# Designing an antibody against an archaeal MoaD/ThiS family protein

A leucine followed by just two glycines marks the tail of the target, an archaeal MoaD/ThiS family protein. The binder is an antibody Fv.

Target sequence: MKYIINGTKNDTKKSIKFNGTAKELLEKLGLNEQIVIIKRNGEIITELDKISDKDTVEIQKVILGG

Starting design: VH: EVQLVESGGGVVQPGGSLRLSCVASGFTISDYVINWVRQAPGKGLEWVAFVLLAMDVTYYAESVRGRFTISRDDSKNTVFLQMDSLRPEDTAIYYCAKAGKAEDGEPSLNNLDHWGQGTLVTVSS VL: QSALTQPASVSGSPGQSITISCTGTSSDVRYFDYVSWYRQHPGEAPKAIIFDVSKRQSGISNRFSGSKFGNTASLTISGLQAEDEADYYCAAYGSGFRRLFGGGTKVTVL

Predicted complex (target, then binder):
Amino acid sequence: MKYIINGTKNDTKKSIKFNGTAKELLEKLGLNEQIVIIKRNGEIITELDKISDKDTVEIQKVILGG
Amino acid sequence: EVQLVESGGGVVQPGGSLRLSCVASGFTISDYVINWVRQAPGKGLEWVAFVLLAMDVTYYAESVRGRFTISRDDSKNTVFLQMDSLRPEDTAIYYCAKAGKAEDGEPSLNNLDHWGQGTLVTVSS
Amino acid sequence: QSALTQPASVSGSPGQSITISCTGTSSDVRYFDYVSWYRQHPGEAPKAIIFDVSKRQSGISNRFSGSKFGNTASLTISGLQAEDEADYYCAAYGSGFRRLFGGGTKVTVL
């Protein structure tokens, strides 16, 4: 699975072997405490949606306050 | 002075299309999140969509997903709402609104701190 | 039904304090530490008054204050004035960061 973590700083492109829910992916990446929007193959998904090893995932950090 | 001005509203038959414009001044749209919010006559506010312009992240209310599309023209400091397959229940005043920033200058999804005056869309046979 | 429940109307006399409640009654409501409040005078666009539960928007009178307890946010208007007669909406995040608005509260100054 290819993924990108986008934030207000440097973007990082990475690849890992993964199948599971988006929530489980965030826990594996150490992002379970982060507020994020997740795109799977260009579409926004929820934490309960499944991600397969063939998917392309973008993870966008967001700011809720302010 | 921060301002947003909506335009492009009008009367259209069900199944028709309209493109709304939101022209911004006093700030650069790519630094913020822009929202579309609508209000049916005599009703409350209903969120339609947002775009986090710096990263091309868009999200739509379920009631409009697949029918409405946000686009932009940075050279004109303008956000658009393309509305296709319009239904009578889409009849409303459409506002664009600017969300705020966090203290560190990062765009936020919250605090719709400036609103335009709205543009009326009427979908009727 | 709105995922955020507000009373339909609240009234008070000039100089009094009133409180408008906003209760998240749906499992779809998220991140209630970021509730915001908007005022809408008749025929006008909404105007931001409170964000992040209790922070006043720039230029908004200190007569406006916000608080929360659990899944209920409150907007309090002290020293009620005729210009406060308007519709008031709370807003919160839903799942997937969509915006939820309450049904609105009409404030009447007697």

Every structure and binding outcome here is computed, not measured. Antibody residues are labelled heavy or light and numbered sequentially along each chain. Each candidate is built on, and compared with, the best design so far, called the template.

## 1. Light p.Tyr34Phe

Light Tyr34 lies in CDR-L1, its contacts unknown because the starting design cannot be placed reliably. With p.Tyr34Phe, the binder is predicted to match the template, which stays. The ring, now without its hydroxyl, rests on target Leu64 and Gly65.

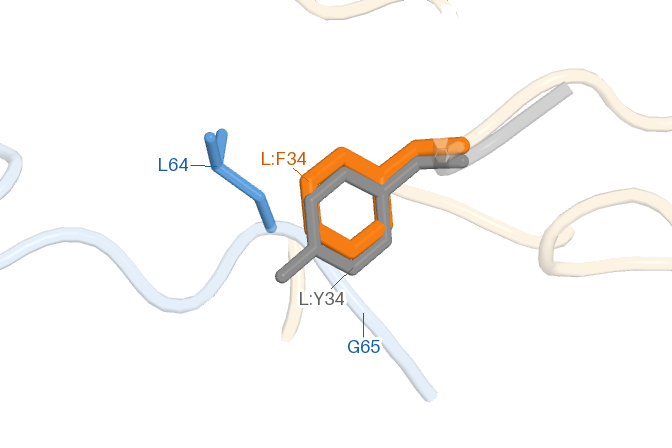
Light p.Tyr34Phe, with the old side chain gray, the new one orange, and target Leu64 and Gly65 blue. Dashes in these pictures mark polar contacts in a single prediction; the description keeps to bonds found in a majority of the models.

## 2. Heavy p.Val57Ala

Heavy Val57, in CDR-H2, likewise has no reliable contacts. The p.Val57Ala candidate is a keeper: it is predicted to bind far better and becomes the template. Alanine sits against target Ile44, suggesting that a methyl group fits where branched valine crowds the approach.

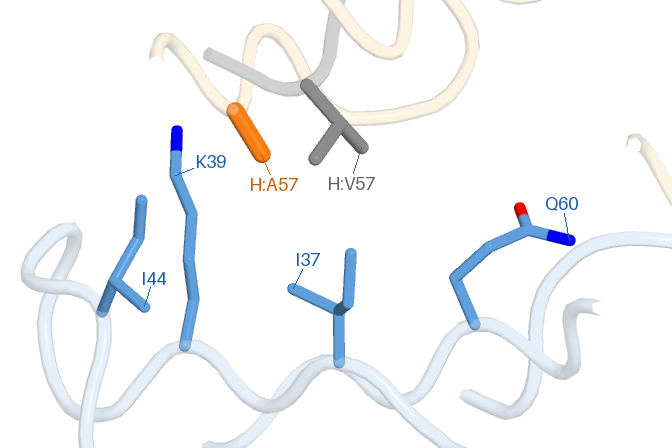
Heavy p.Val57Ala with target Ile37, Lys39, Ile44 and Gln60.

## 3. Heavy p.Thr58Val

Neighboring heavy Thr58 only grazes target Ile44. According to the structural model, p.Thr58Val increases binding, and it is carried forward. Valine swaps a hydroxyl for a methyl but touches target Ile44 just as lightly, so contacts do not explain the gain.

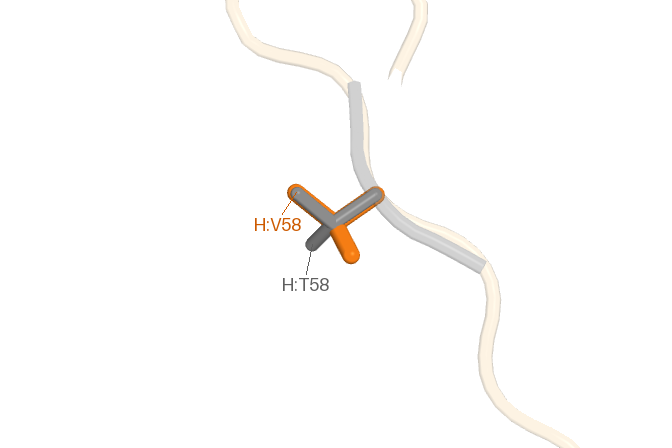
Heavy p.Thr58Val, with no target residue close enough to draw.

## 4. Heavy p.Glu106Leu and p.Ser108His, light p.Tyr93Ile

In CDR-H3, heavy Glu106 touches target Lys61 and Ile63, while heavy Ser108 touches target Ile63 and hydrogen-bonds to the Gly65 backbone. Light Tyr93, in CDR-L3, contacts target Leu64 and bonds to its backbone. Relative to the template, these changes make the predicted interaction stronger, and all are kept.

Leucine adds target Gly7, histidine spans target Ile63 and Leu64, and isoleucine retains target Leu64. Heavy Pro107 gains target Val62, and heavy Leu109 and Asn110 close around target Leu64. Better nonpolar packing may outweigh the lost hydrogen bonds to the tail, though no single change can be credited.

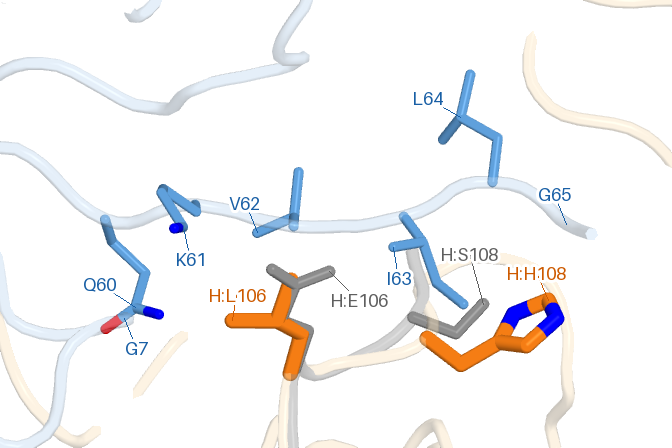
Heavy p.Glu106Leu and p.Ser108His with target Gly7 and Gln60 through Gly65.

## 5. Light p.Tyr34Asn, p.Asp52Gly and p.Arg98Ile

Light Tyr34 covers target Leu64 through Gly66. Light Asp52, in CDR-L2, touches target Gly65 and hydrogen-bonds to the Gly66 backbone; light Arg98 has no lasting contact. Carrying these changes, the modelled complex appears far less stable than the template. Asparagine reaches only target Leu64, glycine loses the bond, and isoleucine stays unengaged. A looser hold on the terminal glycines is the likely cost.

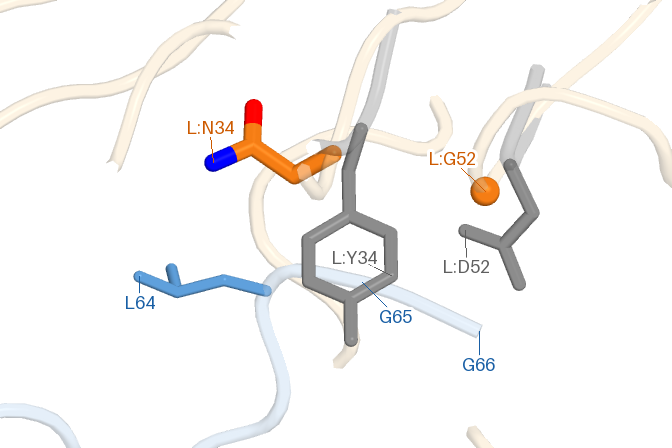
Light p.Tyr34Asn and p.Asp52Gly with target Leu64 through Gly66.

## 6. Heavy p.Ala54Arg, p.Leu106Gln and p.Pro107Arg

Heavy Ala54 brushes target Asn6 and Gln60, and heavy Leu106 contacts target Gly7, Lys61 and Ile63. Heavy Pro107 rests on target Gln60 and Val62, pairing backbones with Ile63. With these changes, predicted binding is far weaker than for the template.

Heavy Arg54 only skims the surface, heavy Gln106 keeps just target Ile63, and heavy Arg107 loses target Val62 while adding a backbone bond to Lys61. Polar side chains probably suit this largely hydrophobic stretch poorly.

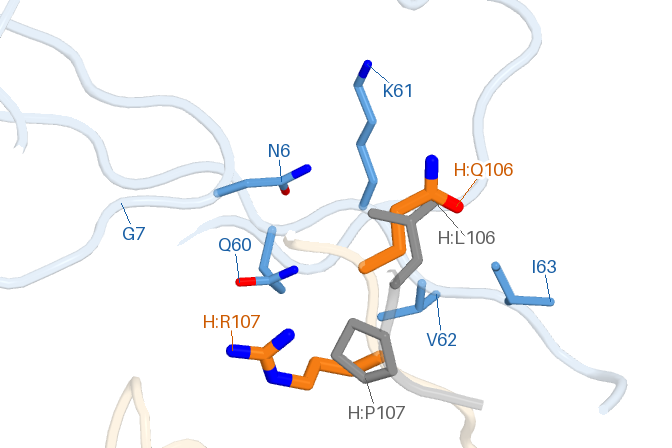
Heavy p.Pro107Arg and p.Leu106Gln with target Asn6, Gly7 and Gln60 through Ile63.

## 7. Light p.Gln57Pro

Light Gln57, in CDR-L2, makes no persistent target contact. With p.Gln57Pro, the binder is predicted to underperform the template. Proline makes none either, but heavy Pro107 loses target Val62. Any effect is presumably indirect, perhaps through a more constrained backbone.

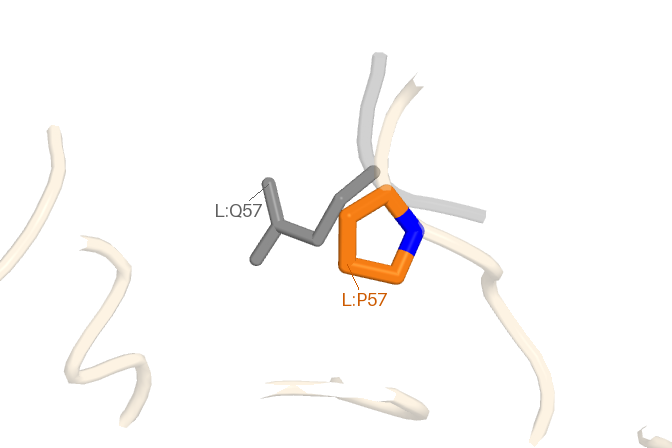
Light p.Gln57Pro, with no target residue in drawing range.

## 8. Heavy p.Leu53Ile

Heavy Leu53, in CDR-H2, has no regular partner on the target. The p.Leu53Ile candidate is dropped, as it is predicted to bind worse. Isoleucine branches nearer the backbone but is equally unengaged, leaving the loss unexplained by contacts.

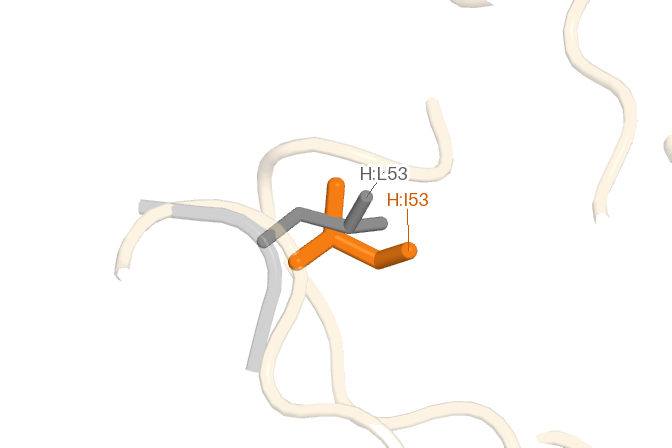
Heavy p.Leu53Ile, with no target residue near enough to show.

## 9. Light p.Tyr34Asn

Light Tyr34, lying along target Leu64 through Gly66, now changes alone. According to the model, p.Tyr34Asn greatly decreases binding. Asparagine keeps target Leu64 but misses both glycines. Glycines expose their backbone, which a broad ring probably covers better than a short amide does.

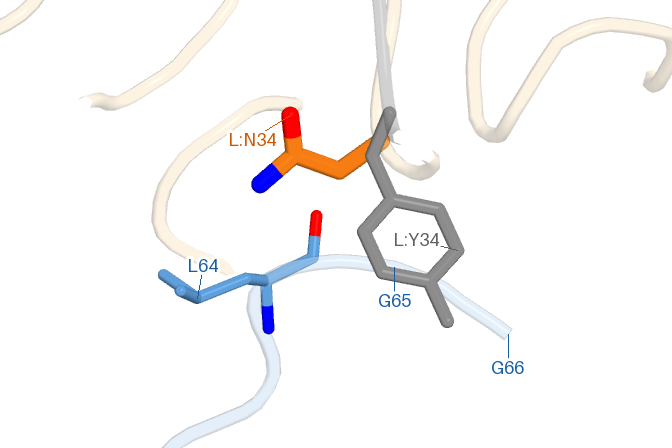
Light p.Tyr34Asn with target Leu64, Gly65 and Gly66.

## 10. Light p.Tyr31Ala

Light Tyr31, in CDR-L1, leans on target Leu64. Relative to the template, p.Tyr31Ala makes the predicted interaction neither clearly stronger nor weaker, and it is not adopted. Alanine loses the contact, but light Phe97 picks up target Leu64, possibly compensating.

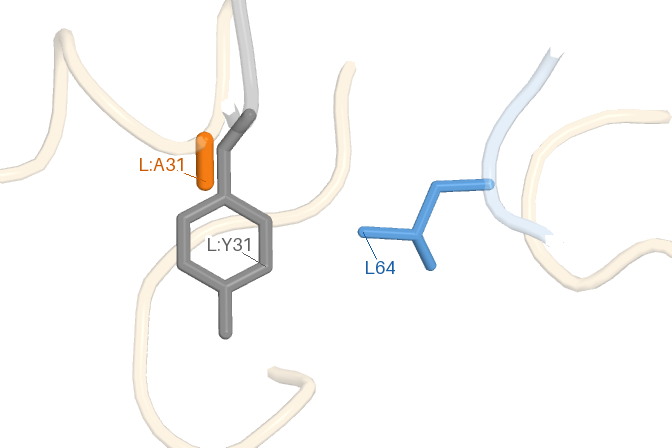
Light p.Tyr31Ala with target Leu64.

## 11. Heavy p.His108Tyr, light p.Tyr34Arg and p.Ile93Val

All three original residues touch target Leu64; heavy His108 also meets target Ile63, and light Tyr34 the terminal glycines. Carrying these changes, the computed complex appears much less stable than the template.

Heavy Tyr108 keeps only target Ile63, and light Val93 retains target Leu64. Light Arg34 runs along target Ile63 through Gly65 and pairs backbones with Gly66. Meanwhile, CDR-H3 contacts with target Gly7 and Val62 disappear, so disturbed packing may outweigh the new bonding.

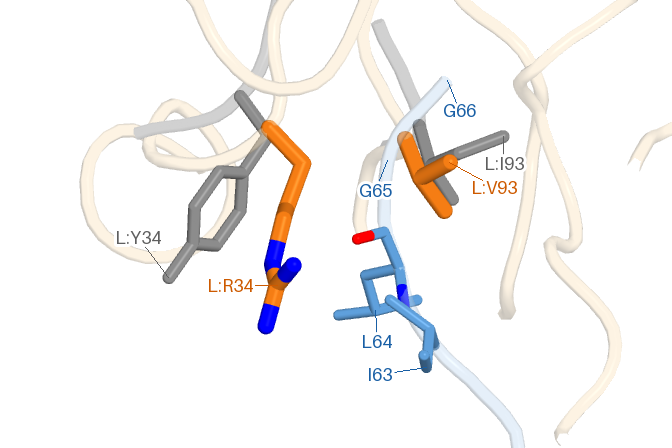
Light p.Tyr34Arg and p.Ile93Val with target Ile63 through Gly66.

## 12. Heavy p.Leu106Val, p.His108Ser and p.Asn110Leu

Heavy Leu106 contacts target Gly7, Lys61 and Ile63, heavy His108 meets target Ile63 and Leu64, and heavy Asn110 touches target Leu64. With these changes, predicted binding is weaker than for the template. Valine touches only target Lys61 and Val62, while serine and the new leucine trade packing against target Leu64 for hydrogen bonds to the tail's backbone. Those bonds apparently fail to repay the lost packing.

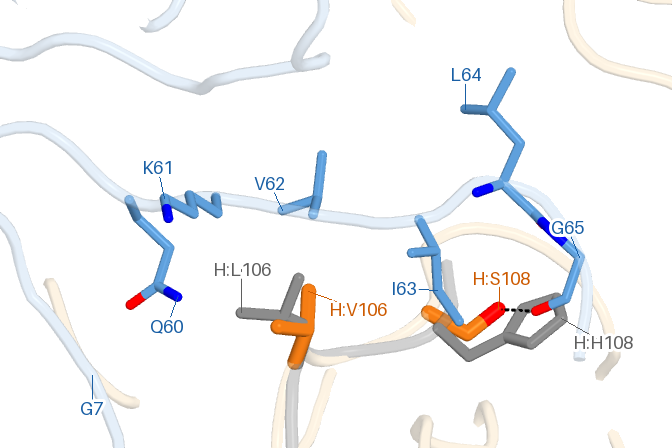
Heavy p.Leu106Val and p.His108Ser with target Gly7 and Gln60 through Gly65.

## 13. Heavy p.Asn110Asp, light p.Arg30Tyr and p.Tyr34Asp

Heavy Asn110 touches target Leu64, light Tyr34 covers target Leu64 through Gly66, and light Arg30 has no lasting contact. With these changes, the binder is predicted to fall far short of the template. Heavy Asp110 adds a bond to the backbone of target Gly65, light Tyr30 stays unengaged, and light Asp34 reaches only target Leu64. Uncovering the glycines plausibly contributes, as in candidate 9.

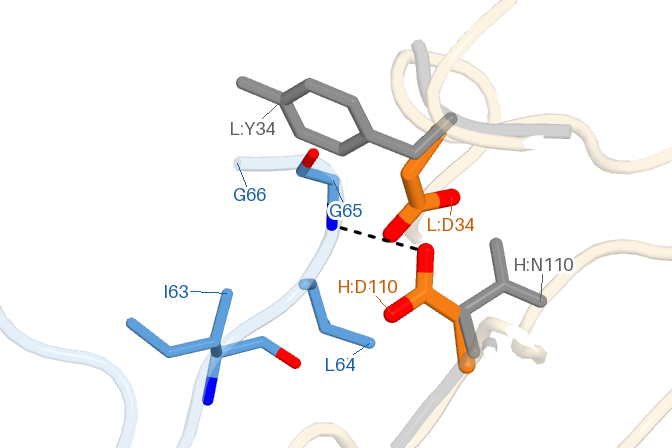
Light p.Tyr34Asp and heavy p.Asn110Asp with target Ile63 through Gly66.

## 14. Light p.Tyr34Gln

Light Tyr34 spans target Leu64 through Gly66. The p.Tyr34Gln candidate is dropped, with worse predicted binding. Glutamine keeps target Leu64 and Gly65 but misses Gly66. Its longer reach may explain why it costs less than asparagine.

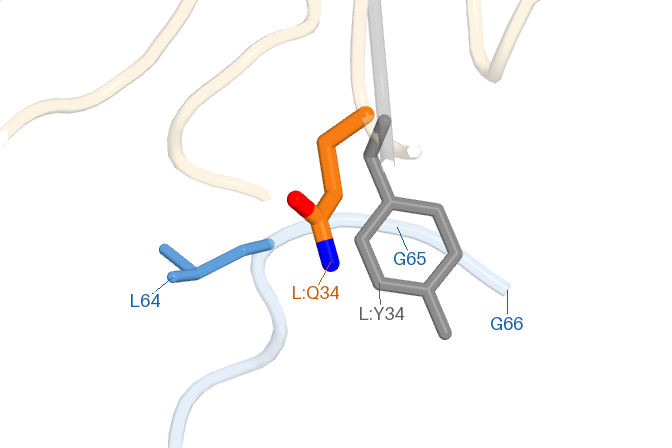
Light p.Tyr34Gln with target Leu64 through Gly66.

## 15. Heavy p.Leu52Gln

Heavy Leu52, in CDR-H2, rests against target Gln60. According to the model, p.Leu52Gln sharply decreases binding. Glutamine contacts target Ile37 instead, and light Tyr34 loses target Gly66. A polar amide beside a hydrophobic strand residue may unsettle the wider interface.

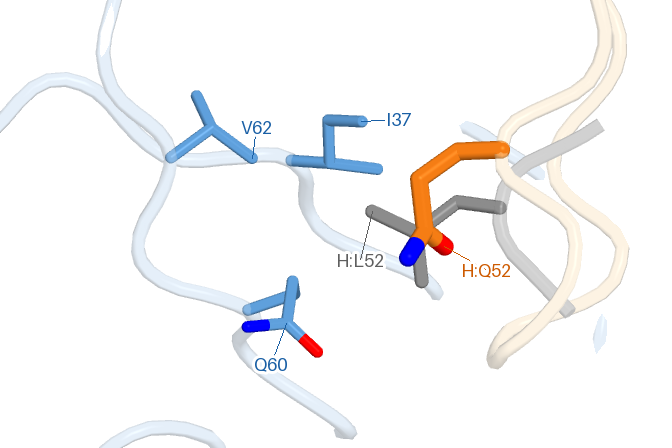
Heavy p.Leu52Gln with target Ile37, Gln60 and Val62.

## 16. Heavy p.His108Phe

Heavy His108 lies against target Ile63 and Leu64. Relative to the template, p.His108Phe makes the predicted interaction far weaker. The antibody can no longer be placed reliably, so contacts offer no explanation. A larger ring may fit poorly, consistent with tyrosine in candidate 11.

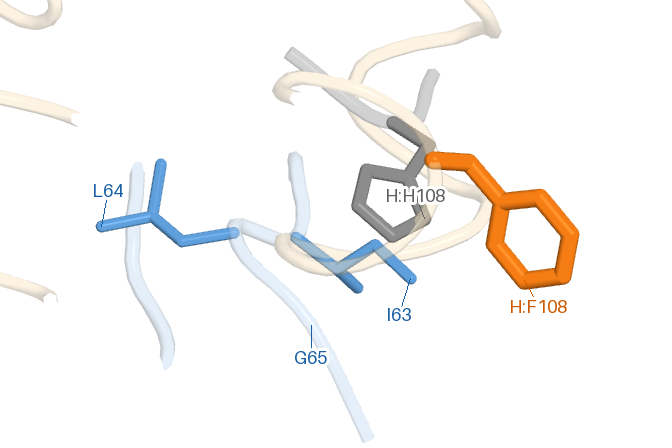
Heavy p.His108Phe laid onto the template's pose, with target Ile63 through Gly65.

## 17. Light p.Tyr34Ser

Serine replaces the light Tyr34 ring that covers target Leu64 through Gly66. Carrying p.Tyr34Ser, the modelled complex appears far less stable than the template. Serine touches target Leu64 and bonds to its backbone, but light Asp52 loses its bond to target Gly66. Again, a short side chain seems to leave the tip unsupported.

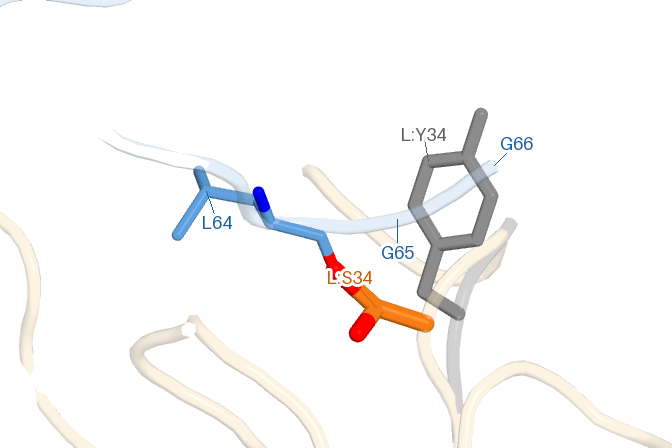
Light p.Tyr34Ser with target Leu64 through Gly66.

## 18. Light p.Asp52Glu

Light Asp52 touches target Gly65 and hydrogen-bonds to the Gly66 backbone. With p.Asp52Glu, predicted binding is much weaker than for the template. Glutamate keeps both interactions and also presses against target Gly66, which light Tyr34 loses; heavy Asn110 loses target Leu64. The extra methylene may push the tail out of position.

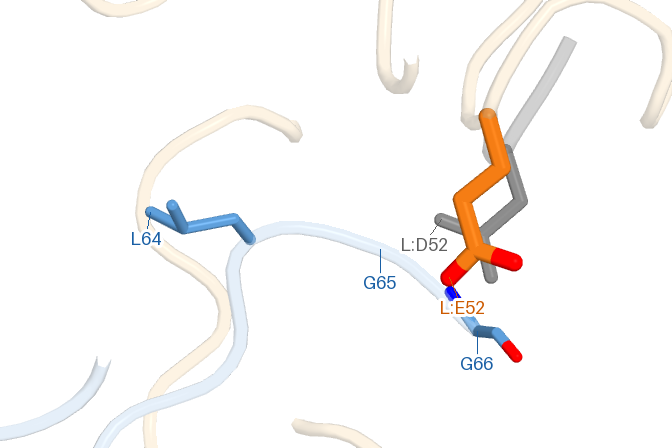
Light p.Asp52Glu with target Leu64 through Gly66.

## The resulting design

Candidate 4 is the overall best, predicted to bind far better than the start and with a confidently modelled interface. It carries heavy p.Val57Ala, p.Thr58Val, p.Glu106Leu and p.Ser108His, plus light p.Tyr93Ile.

Final sequence: VH: EVQLVESGGGVVQPGGSLRLSCVASGFTISDYVINWVRQAPGKGLEWVAFVLLAMDAVYYAESVRGRFTISRDDSKNTVFLQMDSLRPEDTAIYYCAKAGKAEDGLPHLNNLDHWGQGTLVTVSS VL: QSALTQPASVSGSPGQSITISCTGTSSDVRYFDYVSWYRQHPGEAPKAIIFDVSKRQSGISNRFSGSKFGNTASLTISGLQAEDEADYYCAAIGSGFRRLFGGGTKVTVL

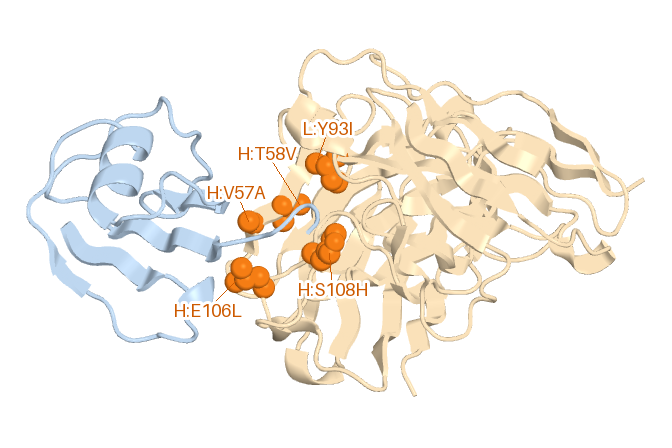
The whole complex, with the target pale blue, the binder pale orange, and side chains that differ from the start as orange spheres.

## What this target wants

The predictions favor close packing around the target's tail. Heavy Pro107 and Leu109 pair backbones with target Ile63, while heavy Leu106, heavy His108 and light Ile93, introduced together, cover the surrounding hydrophobic stretch. The terminal glycines favor an aromatic ring at light 34 and aspartate's short hydrogen-bonding side chain at light 52. The light Tyr31 ring appears dispensable.

In CDR-H2, the predictions favor small alanine at heavy 57 against target Ile44, valine at heavy 58, and nonpolar leucine at heavy 52. Heavy Met55 and Tyr59 also cover target Ile37, though neither is varied.

They disfavor short or polar replacements for the light Tyr34 ring, glutamate at light 52, glutamine at heavy 52, and larger rings at heavy 108. They also argue against trading packing for hydrogen bonds, or assuming that residues without target contacts, such as heavy Leu53 and light Gln57, are free to change.